The starting design was a 125-residue nanobody modelled against a winged helix-turn-helix transcriptional regulator from an unclassified Romboutsia.

Target sequence: MKVNINVLGLDVNRDIDEIRIYHLIMQLIYKYDELEVSVALRELAEYTNLSLKKVRRIVDKLEQMEIIEIKRGKGKGSANTYKLKMD

Starting nanobody: QVQLQESGGGLVQAGGSLRLSCAASGHTSSLRIMGWFRQAPGKEREFVGAINLRDGSTSYADSVKDRFTISRDNAKNTVYLEMNNLKPEDTAVYYCAAGLFVLEGKSPRKYYDYWGQGTQVTVSS

Structure prediction before any mutation:
């Protein structure tokens, strides 16, 4: 497995919640043998016990860092589709 | 591990009603969704409906919308399927399923981690 070098930009102390969300997305992709996963932000928030607002900021940050790709859902509350960005 | 047990299946006349139950036991605190699927002879297992265990929201296949209702027991890990105005085409084995995550996709059955043995529902003319 090739490591996406952009993941190295996450500090294990400062960015623990980003690492937790990234790990969860990776778990879902591998658990269901998929290339992507469609899950609502509120479900990510529930599982990680983080606020919806914080989870939204985290996934946007992970996308900006080119760690994940996001296909945005239509309408409020719709699931986004996440892929691990391969580098 | 989680075990699921369906009950309440049987023979009913068209136009009638039947209530299925699914009791979950074991490590049930991790469950996030419970749902119902059905499989008629010669067909693939199809989604019937589901309930989000956190917020109680429900979803249904179009073929059963407005006739079937999913509910849950607040004190227990039991989910119900109330089937009304039953038709011969509702004849199937009904399966309870439970999942650790609430996910979306074309083949929803792949996102359910635990399955019951099924209960037969037969609707006669």

All structures and outcomes here came from prediction, and none was confirmed by experiment. Residues are numbered sequentially along each chain, without an antibody numbering scheme.

CDR3 laid Phe101 and Leu103 on a largely hydrophobic patch around the target's Leu28, while Glu104 paired backbone to backbone with the target's strand at Ser38. Further along, Lys110, Tyr111 and Asp113 engaged the target's Lys31, Tyr32 and Glu34. CDR2 met a charged helix, its Asn52, Arg54 and Asp55 facing the target's Glu43, Glu46 and Arg42, respectively. This design was the first baseline.

## Variant 1

With Glu104 to Leu and Tyr111 to Ala, predicted binding dropped sharply, and no reliable pose emerged. Tyr111 had packed on the target's Tyr32 and hydrogen-bonded to its Glu34, which alanine cannot reproduce. Leucine could in principle keep the backbone bond to the target's Ser38, but the two effects were inseparable.

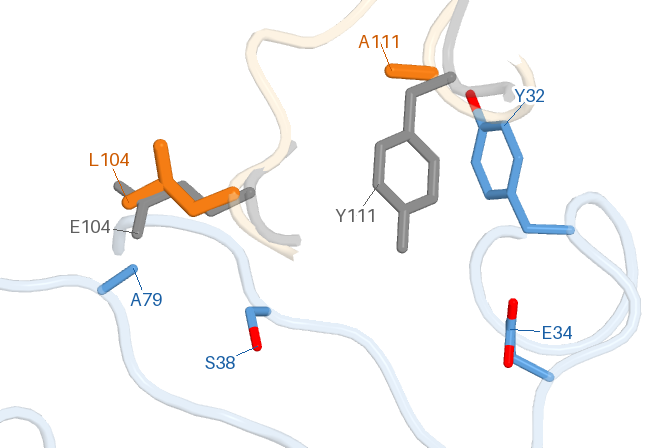
Glu104 to Leu and Tyr111 to Ala near target Tyr32, Glu34, Ser38 and Ala79, with old side chains gray, new ones orange and target residues blue. The close-ups each come from a single predicted structure, whose polar contacts are dashed; some don't hold up in repeat predictions, and the text doesn't count them.

## Variant 2

The variant carrying Arg32 to Glu and Lys110 to Met was predicted to bind far less strongly than the baseline, and could not be placed with confidence. The binder's Arg32 had only grazed the target's Tyr47, whereas Lys110 had formed a salt bridge with its Glu34. Methionine has similar reach but no charge, a plausible part of the loss.

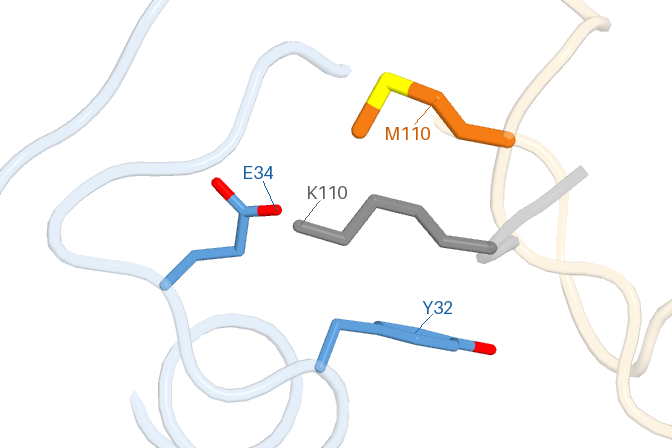
Lys110 to Met, laid onto the baseline pose, near target Tyr32 and Glu34.

## Variant 3

The binder with Arg54 to Gln and Asp113 to Ala was expected to bind much less tightly, and its pose was uncertain. Neutral side chains replaced two salt-bridge partners, Arg54 for the target's Glu46 and Asp113 for its Lys31. Either loss could have mattered.

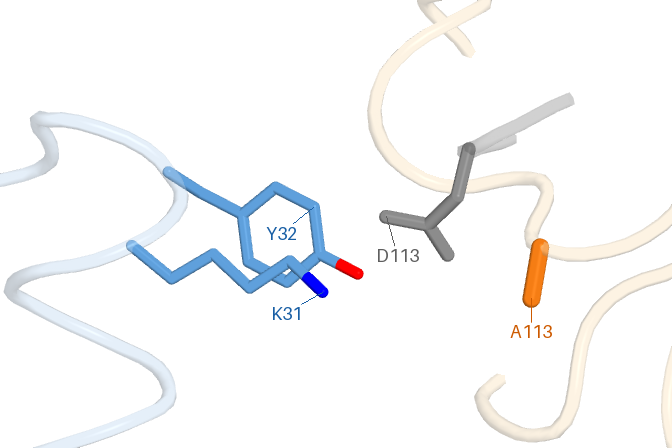
Asp113 to Ala near target Lys31 and Tyr32.

## Variant 4

When Leu100 to Gln, Pro108 to Arg and Tyr111 to Ala went in, predicted affinity fell. Gln100 only brushed the target and Arg108 found no steady partner. Ala111 gave up the hydrogen bond to the target's Glu34 and most of the packing on its Tyr32. Lys110 moved against that ring, but hydrogen bonds from Asn52 and Asp113 disappeared, suggesting a wider disturbance.

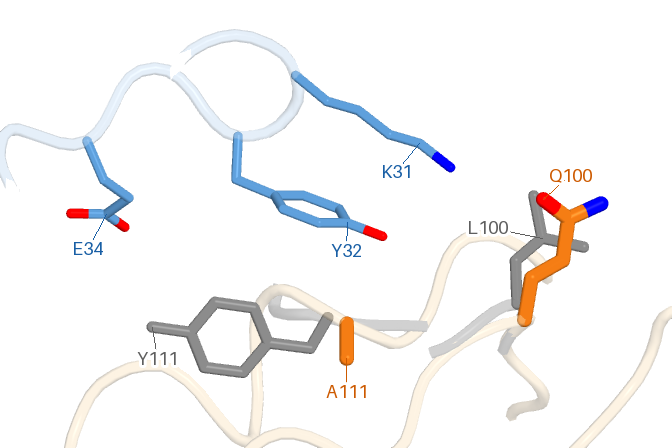
Tyr111 to Ala and Leu100 to Gln near target Lys31, Tyr32 and Glu34.

## Variant 5

Asp55 to Tyr with Gly105 to Asp strengthened predicted binding, and this became the baseline. Position 55 traded its salt bridge with the target's Arg42 for packing against it. An aromatic ring suits arginine's flat guanidinium, and the swap also removed a negative charge near the target's Glu43 and Glu46. Asp105 made no steady contact, though an effect on loop shape remained possible. Elsewhere, Glu104 gained packing on the target's Ser38, and Asp113 lost its hydrogen bond to the target's Tyr32.

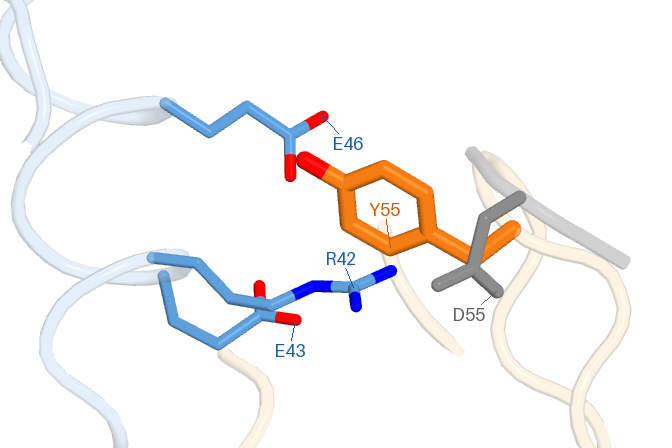
Asp55 to Tyr near target Arg42, Glu43 and Glu46.

## Variant 6

Modelling Tyr55 to Glu with Phe101 to Met suggested poorer binding. Glu55 restored a salt bridge to the target's Arg42 but sat close to its Glu43 and Glu46, where repulsion probably offset the attraction. Met101 kept the target's Leu28 and Tyr47 while exchanging Leu24 and Lys31 for Glu43 and Leu44; a flexible chain may fill this site less well than a ring.

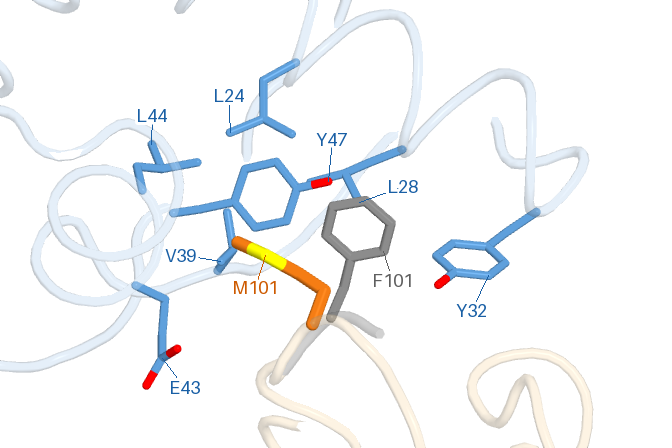
Phe101 to Met among target Leu24, Leu28, Glu43, Leu44 and Tyr47.

## Variant 7

With Glu104 to Asp and Tyr111 to Phe, computed binding fell steeply, leaving no dependable pose. Both mutations were conservative. Aspartate, however, has less reach for packing on the target's Ser38 and Ala79, and phenylalanine lacks the hydroxyl to bond with its Glu34. One or both details may have been important.

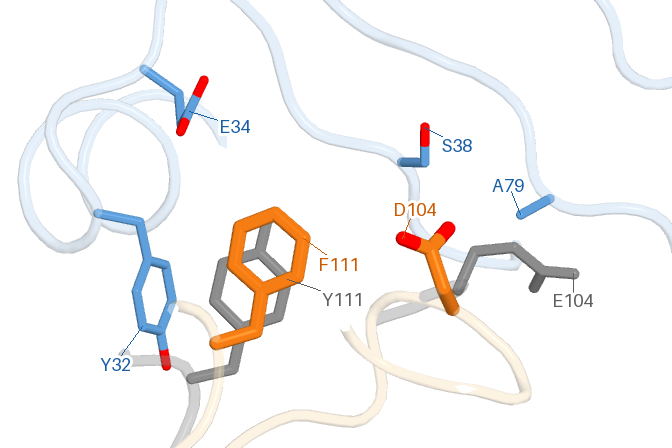
Tyr111 to Phe and Glu104 to Asp near target Tyr32, Glu34, Ser38 and Ala79.

## Variant 8

The variant combining Asn52 to Arg and Arg54 to His was predicted to bind far more weakly, with no settled placement. Arginine might seem a natural partner for the target's Glu43, but could be too long for the space asparagine occupied. Histidine, shorter and mostly neutral, was unlikely to preserve the salt bridge to the target's Glu46.

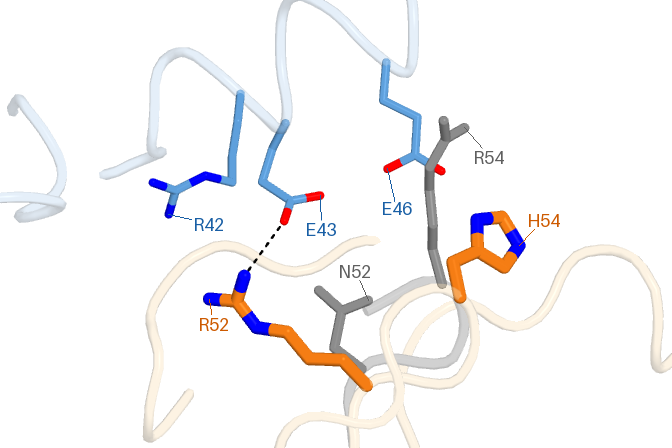
Asn52 to Arg and Arg54 to His near target Arg42, Glu43 and Glu46.

## Variant 9

The binder with Tyr55 to Trp and Asp113 to Tyr was expected to hold the target much less firmly, and no convincing complex formed in the model. Tryptophan offered a bulkier ring to the target's Arg42, while Tyr113 removed the charge that paired with its Lys31. As in variant 3, replacing Asp113 accompanied a large loss, again alongside another mutation.

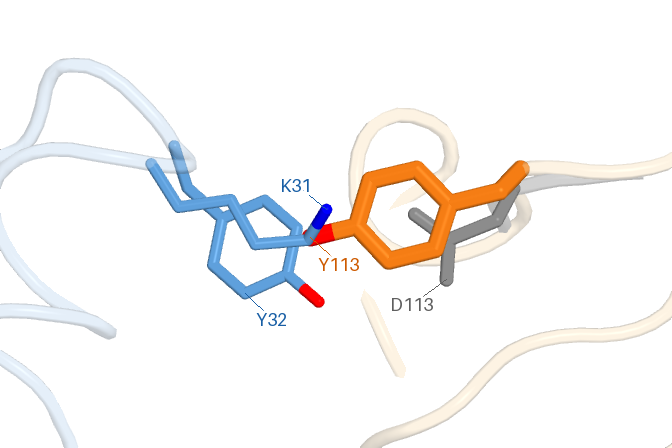
Asp113 to Tyr, laid onto the baseline pose, near target Lys31 and Tyr32.

## Variant 10

When Asn52 to His and Pro108 to Arg were introduced, predicted affinity rose, and both were carried forward. His52 kept the hydrogen bond to the target's Glu43 and added packing against it. Arg108, without a partner in variant 4, now formed a salt bridge with the target's Glu34. The target's Tyr47 also gained packing from the binder's Arg32 and a hydrogen bond from the Val102 backbone. Either mutation could have driven the gain.

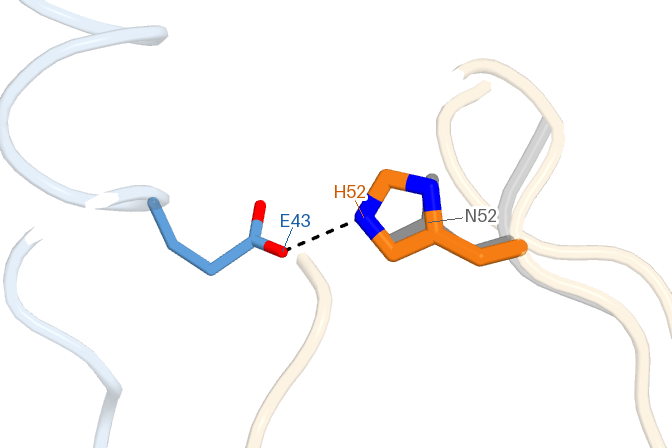
Asn52 to His beside target Glu43.

## Variant 11

His52 to Asn, Tyr55 to Asp and Tyr111 to Ala together greatly weakened predicted binding. The first two restored starting residues without restoring their interactions: Asn52 hardly reached the target's Glu43, and Asp55 had no steady contact. Ala111 only grazed the target's Tyr32, and the recently gained contacts with its Tyr47 went too. Both CDR2 and CDR3 appeared to have loosened.

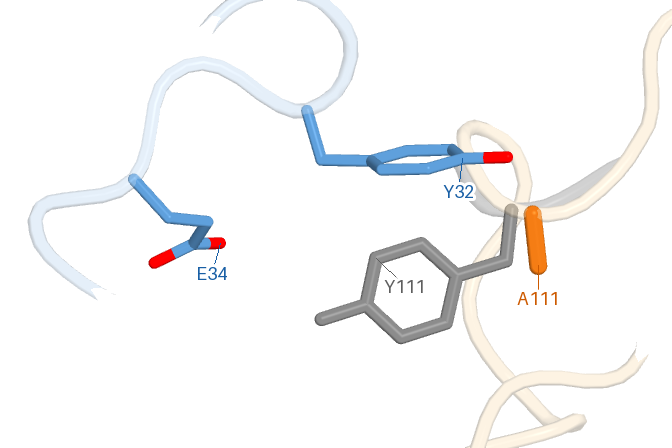
Tyr111 to Ala near target Tyr32 and Glu34.

## Variant 12

Modelling Arg32 to Trp, His52 to Tyr and Tyr55 to Pro suggested much poorer binding and gave no trustworthy pose. The old side chains had packed on the target's Tyr47, Glu43 and Arg42, respectively. The larger rings at 32 and 52 may have crowded that helix, while proline removed an aromatic face and could have bent CDR2.

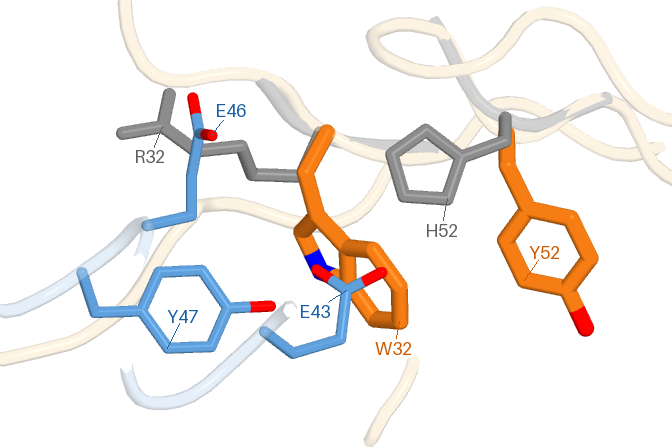
His52 to Tyr and Arg32 to Trp, laid onto the baseline pose, near target Glu43, Glu46 and Tyr47.

## Variant 13

With Phe101 to Tyr and Arg109 to Leu, predicted binding held about steady, so the baseline stayed. Tyr101 packed on the target's Leu28, Lys31 and Tyr47 just as phenylalanine had, apparently accommodating the hydroxyl without profiting from it. Neither residue at 109 made steady contact.

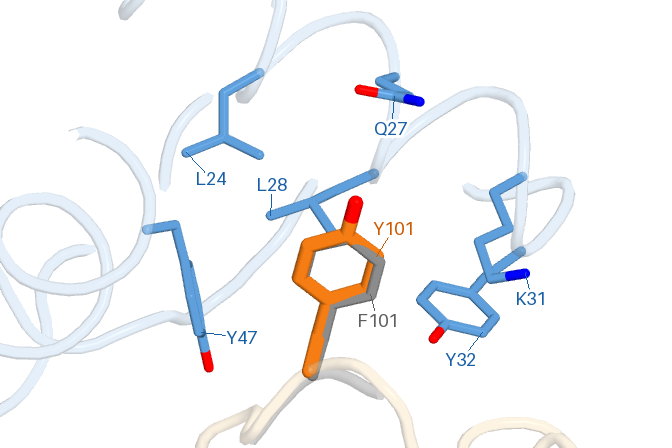
Phe101 to Tyr among target Leu28, Lys31 and Tyr47.

## Variant 14

The variant with Ser57 to Asn and Tyr111 to Asn was predicted to bind less strongly. Position 57 only skimmed the target's Arg42 before and after, making 111 the likelier cause. Asparagine there, though polar, lost the bond to the target's Glu34 and scarcely met its Tyr32. Packing by the binder's Arg32 and His52 also lapsed.

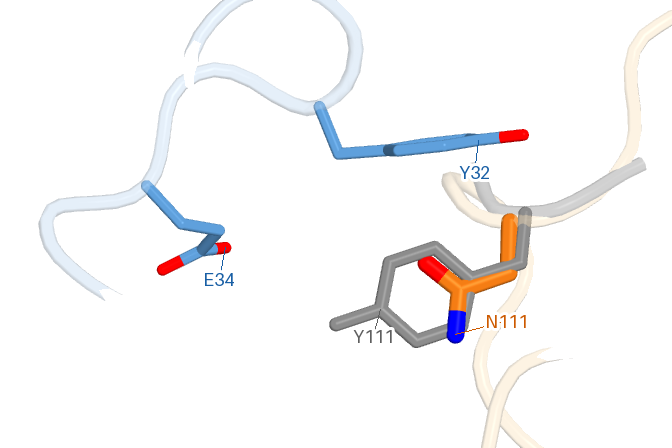
Tyr111 to Asn near target Tyr32 and Glu34.

## Variant 15

The binder with Arg32 to Asn, Phe101 to Tyr and Arg109 to Leu was expected to bind more tightly, and became the baseline. It differed from variant 13 only by Asn32, so that mutation made the difference in this background. The contacts did not explain why: Asn32 merely grazed the target's Tyr47, where arginine had packed, and Tyr101 kept the same partners.

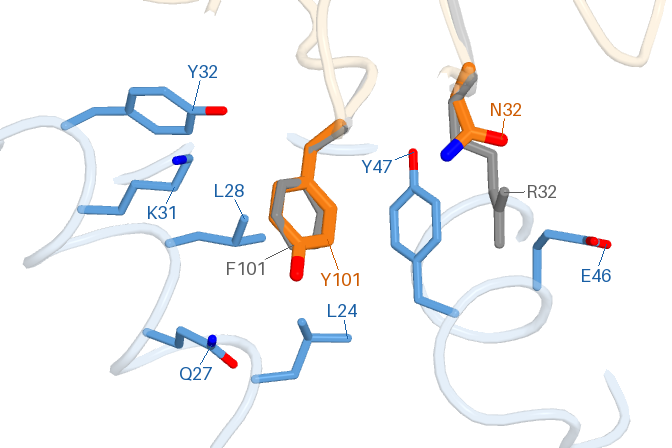
Phe101 to Tyr and Arg32 to Asn near target Leu28, Lys31 and Tyr47.

## Variant 16

When Leu103 to Trp and Glu104 to Arg were added, predicted affinity declined. Trp103 kept most of leucine's partners but exchanged the target's Val39 for Glu34, and Arg104 lost steady contact, including the backbone bond to the target's Ser38. The larger ring may have lifted the loop off the strand. In CDR2, His52 left the target's Glu43 and Tyr55 shifted from its Arg42 to its Glu46.

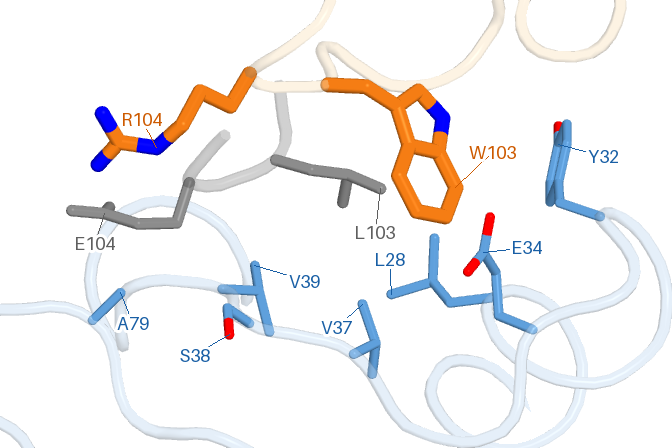
Leu103 to Trp and Glu104 to Arg near target Leu28, Tyr32, Glu34, Val37, Ser38 and Val39.

## Variant 17

Leu100 to Asp with Lys110 to Ile severely weakened predicted binding and left the pose unresolved. Leu100 had only lightly touched the target's Lys31 and Tyr47. Lys110 had been bonding to the backbone of the target's Tyr32 and forming a salt bridge with its Glu34. Isoleucine's side chain can do neither, echoing variant 2, although the new charge at 100 may also have contributed.

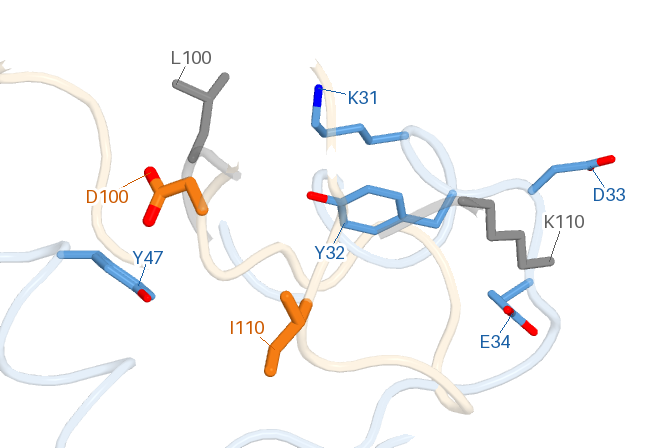
Lys110 to Ile and Leu100 to Asp, laid onto the baseline pose, near target Lys31, Tyr32, Glu34 and Tyr47.

## The final design

Variant 15 was the best overall, with a confidently modelled interface and far better predicted binding than the start. It carried Arg32 to Asn, Asn52 to His, Asp55 to Tyr, Phe101 to Tyr, Gly105 to Asp, Pro108 to Arg and Arg109 to Leu.

Final nanobody: QVQLQESGGGLVQAGGSLRLSCAASGHTSSLNIMGWFRQAPGKEREFVGAIHLRYGSTSYADSVKDRFTISRDNAKNTVYLEMNNLKPEDTAVYYCAAGLYVLEDKSRLKYYDYWGQGTQVTVSS

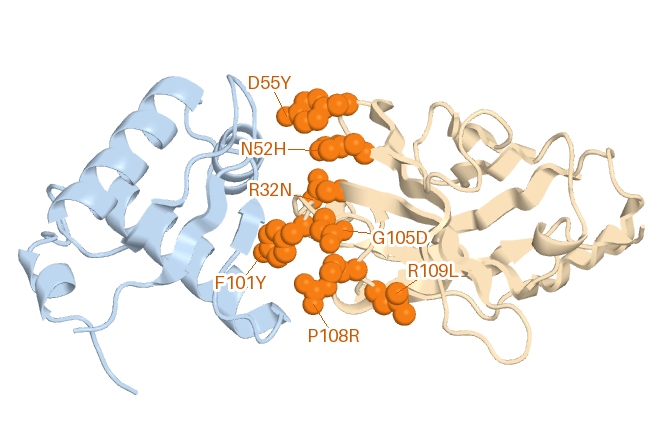
The whole final complex, with the target pale blue, the binder pale orange and side chains that differ from the start as orange spheres.

## What this target wants

The predictions favored a CDR3 with phenylalanine or tyrosine at 101 and leucine at 103 on the patch around the target's Leu28, Val102 against its Glu43 and Tyr47, and Glu104 paired with its strand. Around the target's Glu34 they favored positive charges at 108 and 110, plus Tyr111, which supplied both a hydrogen bond and a ring for the target's Tyr32. Asp113 complemented the target's Lys31.

Along the charged helix, they favored His52 for the target's Glu43, Arg54 for its Glu46 and Tyr55 for its Arg42, with asparagine preferred to arginine at binder position 32.

Since mutations came in groups, the warnings are inferences. The predictions argued against replacing Tyr111 or Glu104, removing the charges at 54, 110 or 113, placing an acid at 55, and adding bulk beyond histidine at 52 or leucine at 103.